# Editing a nanobody against a winged helix-turn-helix transcriptional regulator

The surface covered by the binder was a helical face of a winged helix-turn-helix transcriptional regulator. Two stretches of the target chain met there, bringing together aliphatic side chains, several acidic residues and a pair of arginines.

Target sequence: MVDRLANQVDKEARDLAVLRAVVAEGPIGIVRLSDRTDLPEHKVRYSLRMLENDGLVQPTPSGAVPADDIEDQVAAIDDGIDRLIDRIRSMQDVL

Starting nanobody (VHH) sequence: EVQLVESGGGLVQPGGSLRLSCTASGMDISHKKVGWYRQAPGNQRELAATIGKLGFPIYADSVKGRFTISRDKNTVYLQMNSLKPEDTAVYYCHLSVYLGGGLDENYWGQGTQVTVSS

The predicted pose of the binder on its target:
Amino acid sequence: MVDRLANQVDKEARDLAVLRAVVAEGPIGIVRLSDRTDLPEHKVRYSLRMLENDGLVQPTPSGAVPADDIEDQVAAIDDGIDRLIDRIRSMQDVL
Amino acid sequence: EVQLVESGGGLVQPGGSLRLSCTASGMDISHKKVGWYRQAPGNQRELAATIGKLGFPIYADSVKGRFTISRDKNTVYLQMNSLKPEDTAVYYCHLSVYLGGGLDENYWGQGTQVTVSS
């Protein structure tokens, strides 16, 4: 049960690491992202696809760039993590 | 007790640079929302720059491209370049800590004066 949640958290953490590099250094391609994040290129490619689907990055001929509203979206992610922490803490009350 | 100690303020001419430092004690800030607010005489305190819990910086439009926020261990820095008279203010270090249940706790430094004058 908890292992599935931990695996999802690991996936989200990888996507966030890629996003941070795109925000810091975009336009940036997969090879440089792989170097900056210390992730294999296939995982970087997968993370970029997920981030694009979520509207956090955009592809360009020069590489990935952050979405136009990235500052608002990062603030929302930050708040969402606080709410997830609350939900996890609430599990102790049920148990 | 949590304490925030600012340093690096001073008097500079327009176009000059300053680097502000804020060192935290009593809490590890490496994954906390920290940053800098400023207050000019007669104005309300306003955001200058923050680093969120995930390490993403956010800047006020008035300082973008001139100020750079960074964090190393328990110290947060504000590099201020191309300073203008409009940047004259008291700069406050700010730490926000999520307590749970939608509740945040806020900590403030005592402030450091930055004066940009001919």

All structures and outcomes described here were computed, with no binding measurement behind them. A script chose the edits and applied them to the best design so far, called the incumbent. Numbering runs sequentially along each chain rather than by an antibody scheme, and edited residues always belong to the binder. The starting design could not be placed on the target with confidence, so it had no dependable contacts.

## Variant 1: K53->Y

The CDR2 edit K53->Y was predicted to be deleterious, and the starting design remained the incumbent. Tyrosine replaced a flexible, positively charged side chain with an uncharged ring. Losing that charge might matter against an acidic surface, but neither design had a reliable pose to support the inference.

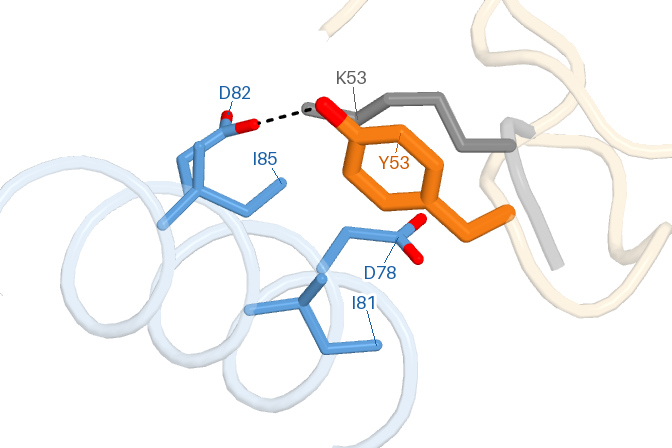
K53->Y, with the old side chain in gray, the new one in orange and target residues D78, I81, D82 and I85 in blue. Dashes in these pictures mark polar contacts in a single prediction; only those that persist from model to model count as bonds in the text.

## Variant 2: D104->S

In CDR3, D104->S was predicted to be neutral and was not kept. Serine removed a negative charge while leaving the position small and polar. The binding geometry stayed uncertain, suggesting that removing this acid was not enough to settle it.

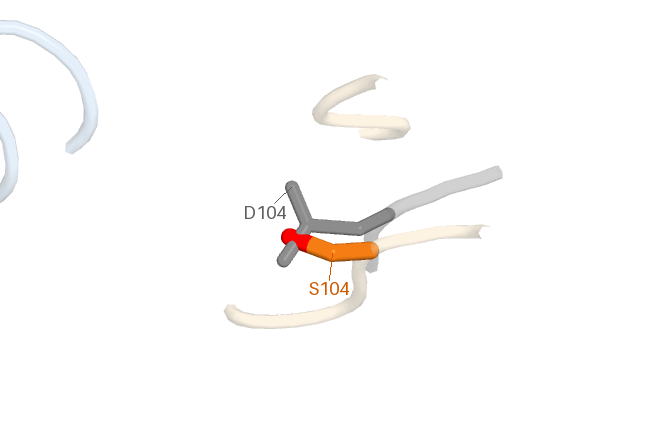
D104->S, with no target residue near enough to be drawn.

## Variant 3: F56->W and G100->K

Pairing F56->W in CDR2 with G100->K in CDR3 was predicted to be deleterious, so both were dropped. One edit enlarged an aromatic ring, and the other put a long, charged side chain on a flexible glycine position. No trustworthy contacts showed which was responsible.

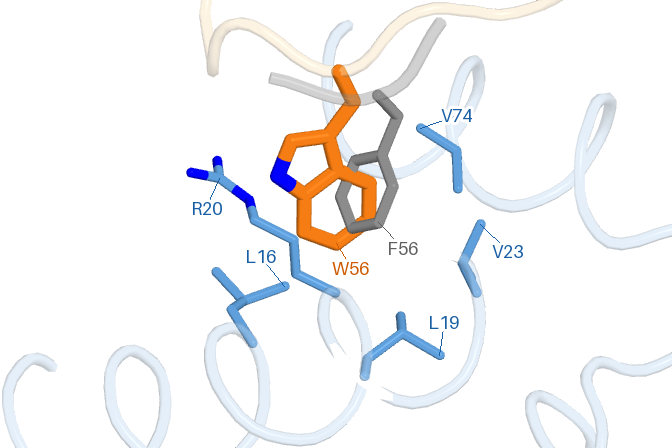
F56->W beside target residues L16, L19, R20, V23 and V74.

## Variant 4: L54->M and G102->P

For L54->M in CDR2 with G102->P in CDR3, the predicted effect was deleterious, and the incumbent stood. Methionine is more flexible than branched leucine, whereas proline restricts a backbone that glycine leaves free. Either could have disturbed a loop, but the complex was too uncertain to tell.

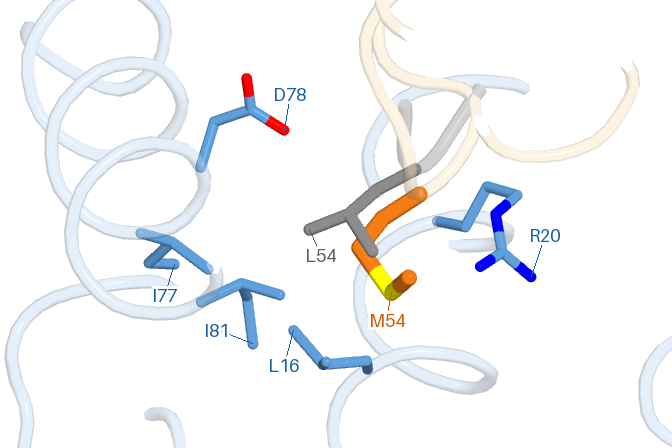
L54->M with target residues L16, R20, I77, D78 and I81.

## Variant 5: K53->L

On its own, K53->L was predicted to be deleterious and was discarded. Again no dependable pose emerged. An aromatic and an aliphatic replacement had now both fallen behind lysine, which suggested that its charge or flexible reach was worth more here than hydrophobic surface.

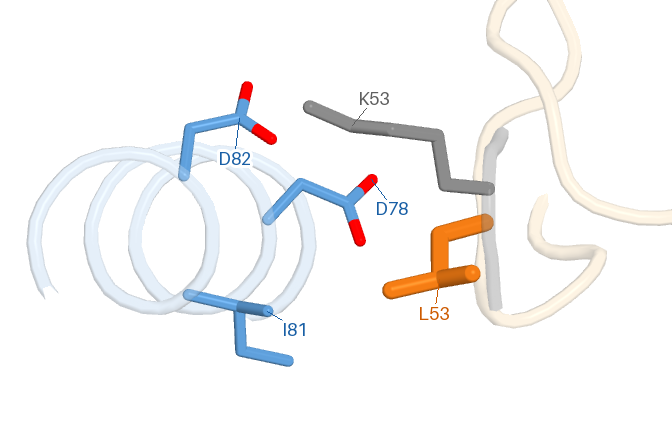
K53->L near target residues D78, I81 and D82.

## Variant 6: F56->M and G102->R

Together, F56->M and G102->R were predicted to be neutral, leaving the incumbent in place. Methionine kept position 56 hydrophobic, and arginine added positive charge to CDR3. With the binder's placement still unresolved, two harmless edits could not be distinguished from a gain cancelling a loss.

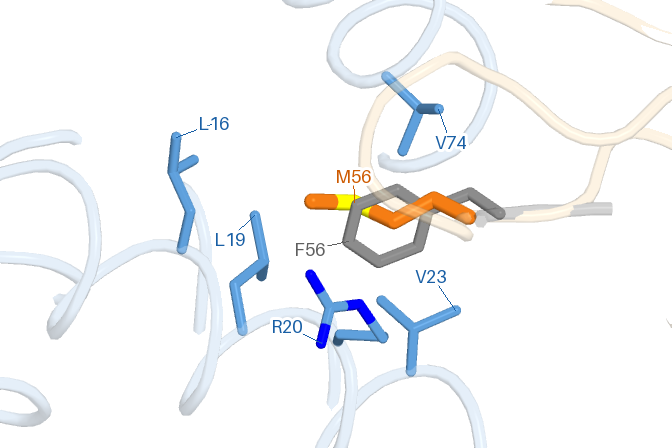
F56->M among target residues L16, L19, R20, V23 and V74.

## Variant 7: F56->E and G100->R

The variant carrying F56->E and G100->R was predicted to be deleterious and was set aside. Both edits introduced charge, which is costly to bury without a partner. Glutamate also removed an aromatic surface, but there were no reliable contacts to tie the loss to either position.

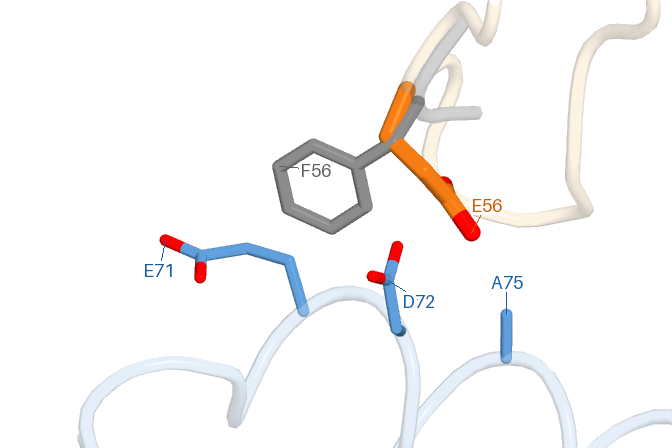
F56->E with target residues E71, D72 and A75, the old binder laid onto the new pose.

## Variant 8: F56->W and I58->L

Two CDR2 edits, F56->W and I58->L, were jointly predicted to be deleterious and were not retained. The second merely moved a branch in an aliphatic side chain. Tryptophan had now appeared in two losing pairs, so its bulk was a suspect, although it was never tested alone or confidently positioned.

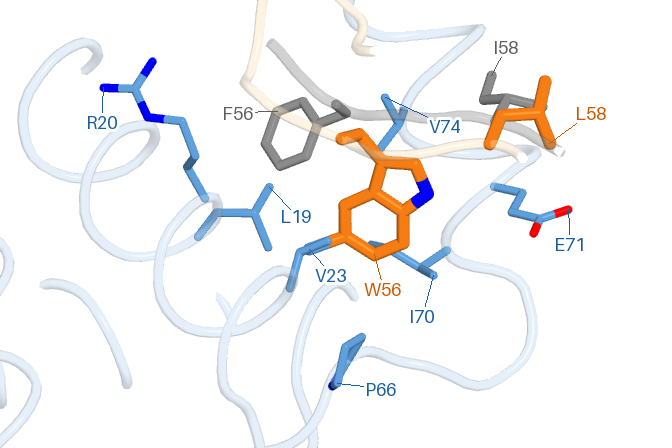
F56->W and I58->L with target residues including L19, R20, V23, E71 and V74.

## Variant 9: F56->P and G101->N

Combining F56->P with the CDR3 edit G101->N had a deleterious predicted effect, and the incumbent was unchanged. Proline removed a backbone hydrogen-bond donor along with the aromatic ring, while asparagine reduced backbone freedom. Altered loop shapes were a possible cause that the uncertain model could not confirm.

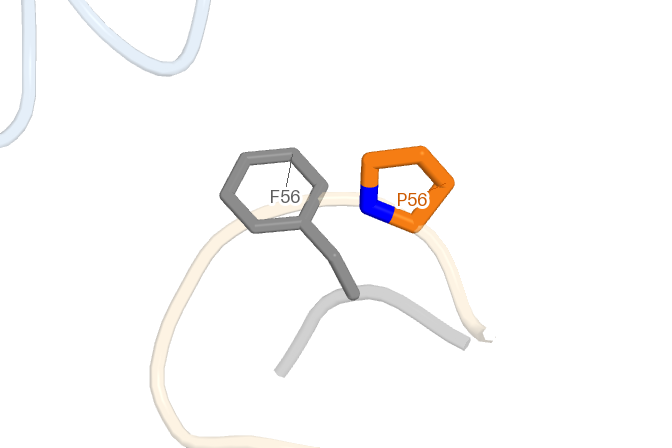
F56->P, with the old binder laid onto the new pose and no target residue close enough to draw.

## Variant 10: D104->T

D104->T was predicted to be neutral and was not adopted. Like serine, threonine exchanged the carboxylate for a hydroxyl without producing a well-defined complex. The two results suggested that charge at position 104 mattered little in the starting design.

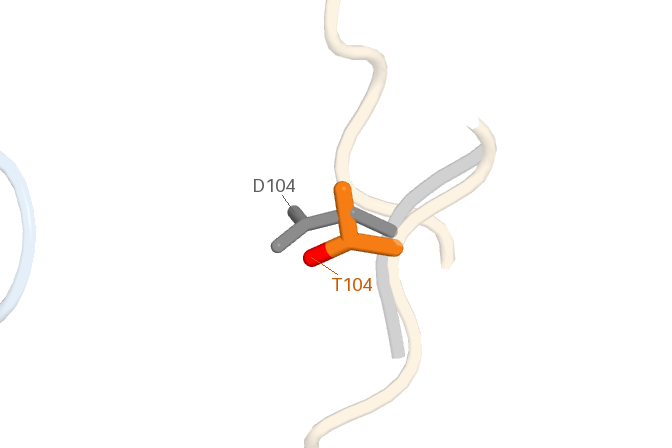
D104->T, with no target residue within drawing distance.

## Variant 11: F56->Y and G101->S

When F56->Y accompanied G101->S, the result was predicted to be deleterious, and neither edit was kept. Both were modest changes that introduced a hydroxyl group. Such groups need hydrogen-bond partners when buried, but without a credible pose the loss remained unexplained.

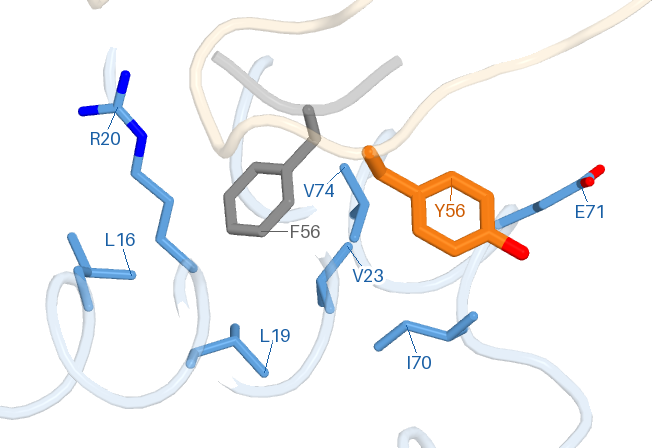
F56->Y with target residues including L16, L19, R20, V23 and V74.

## Variant 12: F56->A and Y98->N

F56->A in CDR2 and Y98->N in CDR3 were predicted to be deleterious as a pair, so the starting design stayed. Each removed an aromatic ring and the broad packing surface it offers. That was a plausible cost, though no contacts could be assigned at either position.

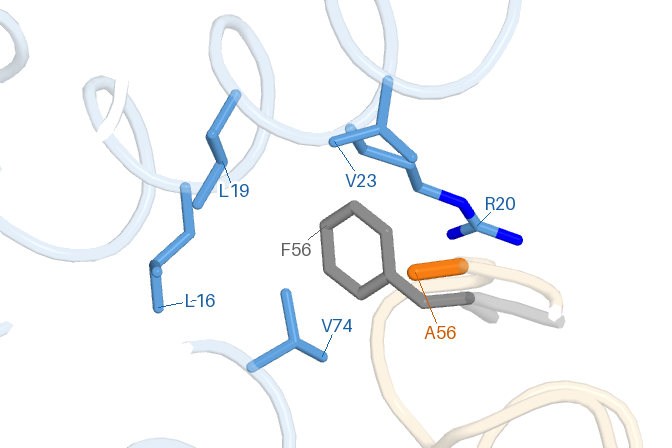
F56->A beside target residues L16, L19, R20, V23 and V74.

## Variant 13: Y59->R and D104->S

Y59->R in CDR2, combined with D104->S, was predicted to be beneficial, and this variant became the incumbent. For the first time, the nanobody was placed on the target with confidence. Binder R59 formed a salt bridge with target E71 and also hydrogen-bonded to it through the backbone, while binder S104 made no consistent target contact.

Because D104->S alone had been neutral, the arginine was the likelier source of the gain, perhaps by anchoring CDR2 to an acidic residue. A supporting role for serine in this combination could not be excluded.

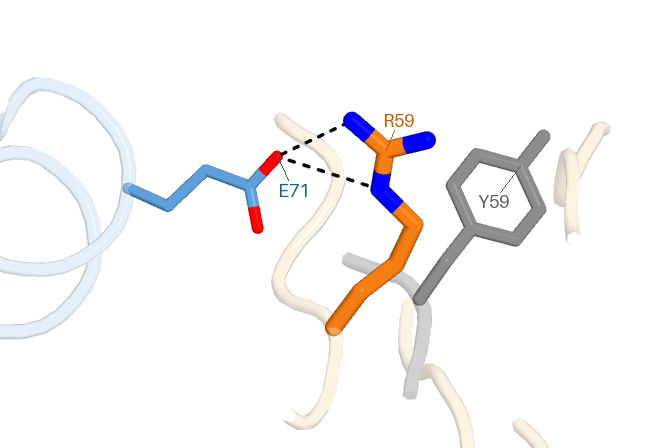
Y59->R with target residue E71.

## Variant 14: Y98->N and G101->R

Against the new incumbent, Y98->N with G101->R was predicted to be deleterious and was discarded. Binder Y98 had rested against target D82 and D86 and hydrogen-bonded to D86, as had the backbone of binder G101. After the edits, the pose was no longer dependable.

Asparagine may have been too short to replace tyrosine, or arginine may have disfavored a loop shape that glycine allowed. Adding positive charge near an acid was evidently no guarantee of improvement.

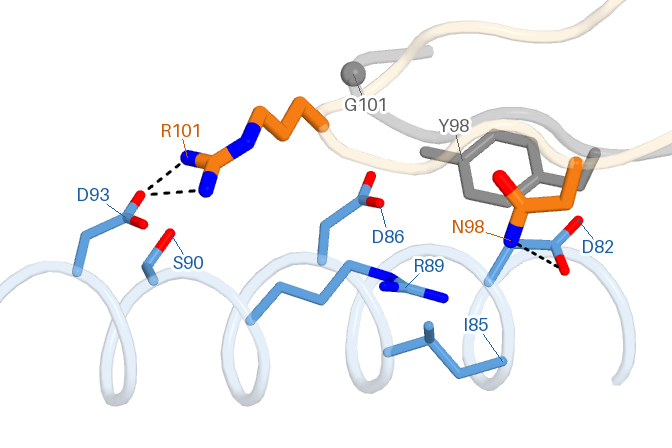
Y98->N and G101->R with target residues including D82, I85, D86 and R89.

## Variant 15: I58->Y and G100->R

The pair I58->Y and G100->R was predicted to be beneficial, and both edits joined the incumbent. Binder I58 had packed against target A75, whereas Y58 lay against target E71 and D72. A ring with a polar tip plausibly suited this acidic patch.

Binder G100 had only grazed target D86 and R89, and R100 now brought a positive charge close to that of R89. This potential repulsion did not explain the gain. The contacts made tyrosine easier to rationalize, but neither edit was tested alone.

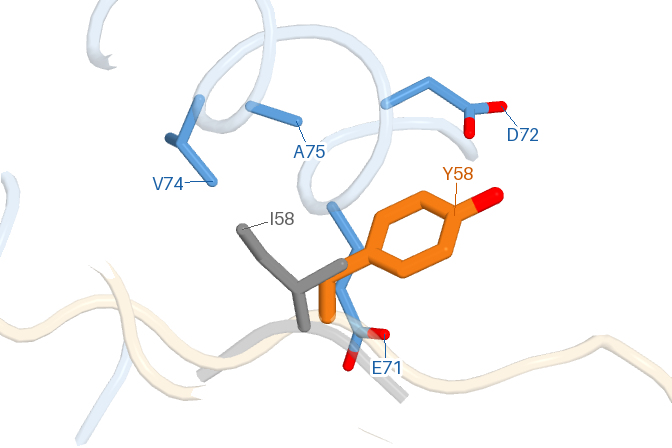
I58->Y with target residues E71, D72, V74 and A75.

## Variant 16: L54->P and G101->E

L54->P together with G101->E was predicted to be strongly deleterious, and the incumbent held. Binder L54 had made backbone hydrogen bonds to target R20 and D78 while its side chain met I81. The backbone of binder G101 had bonded to target D86. The variant could no longer be placed reliably.

Proline lacks an amide hydrogen and could have broken the bond to D78, while glutamate could have repelled D86 or distorted CDR3. Either or both might account for the large loss.

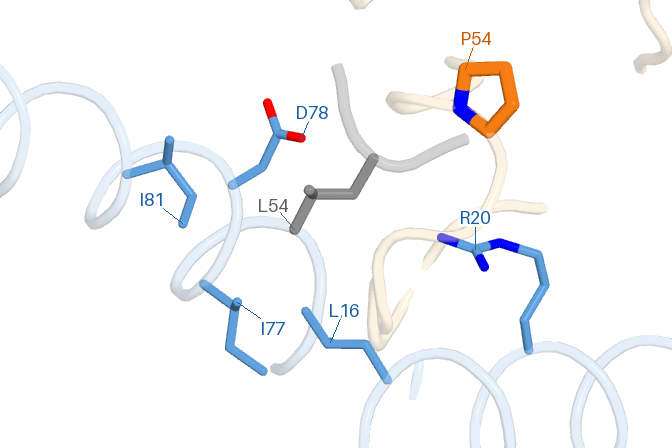
L54->P with target residues L16, R20, I77, D78 and I81, the variant laid onto the earlier design's pose.

## Variant 17: G52->I

The single CDR2 edit G52->I was predicted to be beneficial and was carried forward. Glycine had made only glancing contact with target D78, whereas isoleucine packed against both V74 and D78. Nearby, binder L54 gained packing with target I77 and D78, and binder Y58 with target A75. Binder K53 lost a hydrogen bond to the backbone of target D78.

The branched side chain probably filled unused space and helped CDR2 sit more snugly, outweighing the lost bond.

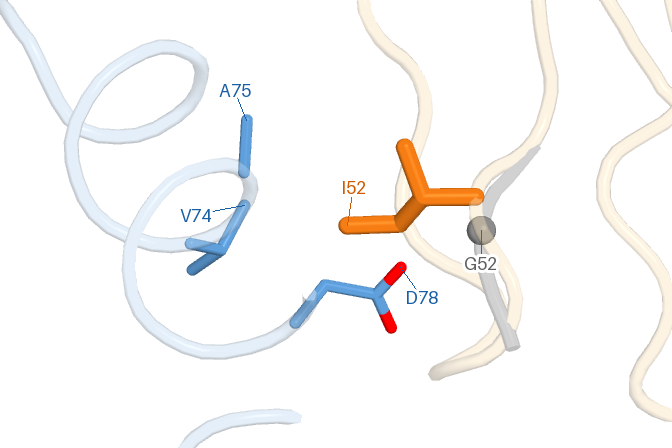
G52->I with target residues V74, A75 and D78.

## The final design and what the target wants

Variant 17 was the best design overall, carrying G52->I, I58->Y, Y59->R, G100->R and D104->S. It was predicted to be far better than the start, although its modelled interface was only moderately confident.

Final sequence: EVQLVESGGGLVQPGGSLRLSCTASGMDISHKKVGWYRQAPGNQRELAATIIKLGFPYRADSVKGRFTISRDKNTVYLQMNSLKPEDTAVYYCHLSVYLRGGLSENYWGQGTQVTVSS

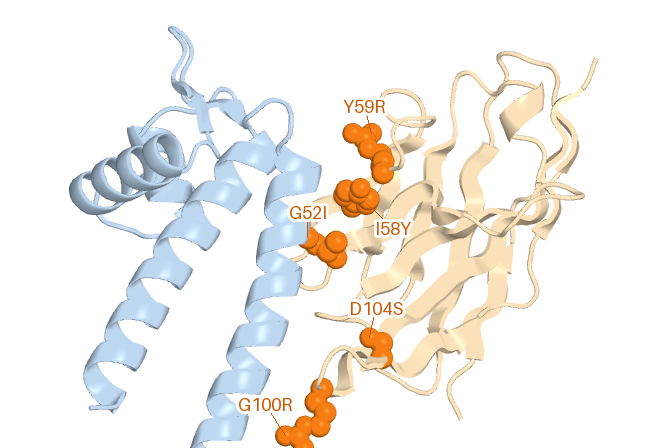
The whole final complex, with the target in pale blue, the binder in pale orange and side chains that differ from the start as orange spheres.

The predictions favored hydrophobic CDR2 side chains over the target's aliphatic patch. Binder I52 covered target V74, binder L54 met target I77 and I81, and binder F56 lay against target L19, R20, V23 and V74. No variant replacing F56 improved on the incumbent, though each included a second edit and came before a confident pose.

Around that patch, the predictions favored basic or polar partners for the target's acids. Binder K53 formed salt bridges with D78 and D82, and binder R59 with E71. Tyrosines at binder positions 58 and 98 combined packing with hydrogen bonds to target D72 and D86, respectively. Binder R100 and S104 had no demonstrated benefit of their own.

Backbone hydrogen bonds also carried the interface, including those from binder L54 to target R20 and D78, binder L99 to target R89, and binder G101 to target D86. The predictions argued against uncharged replacements for K53 and, on the weaker evidence of paired edits, against putting proline in these loops, shortening Y98 or giving up the glycine at position 101.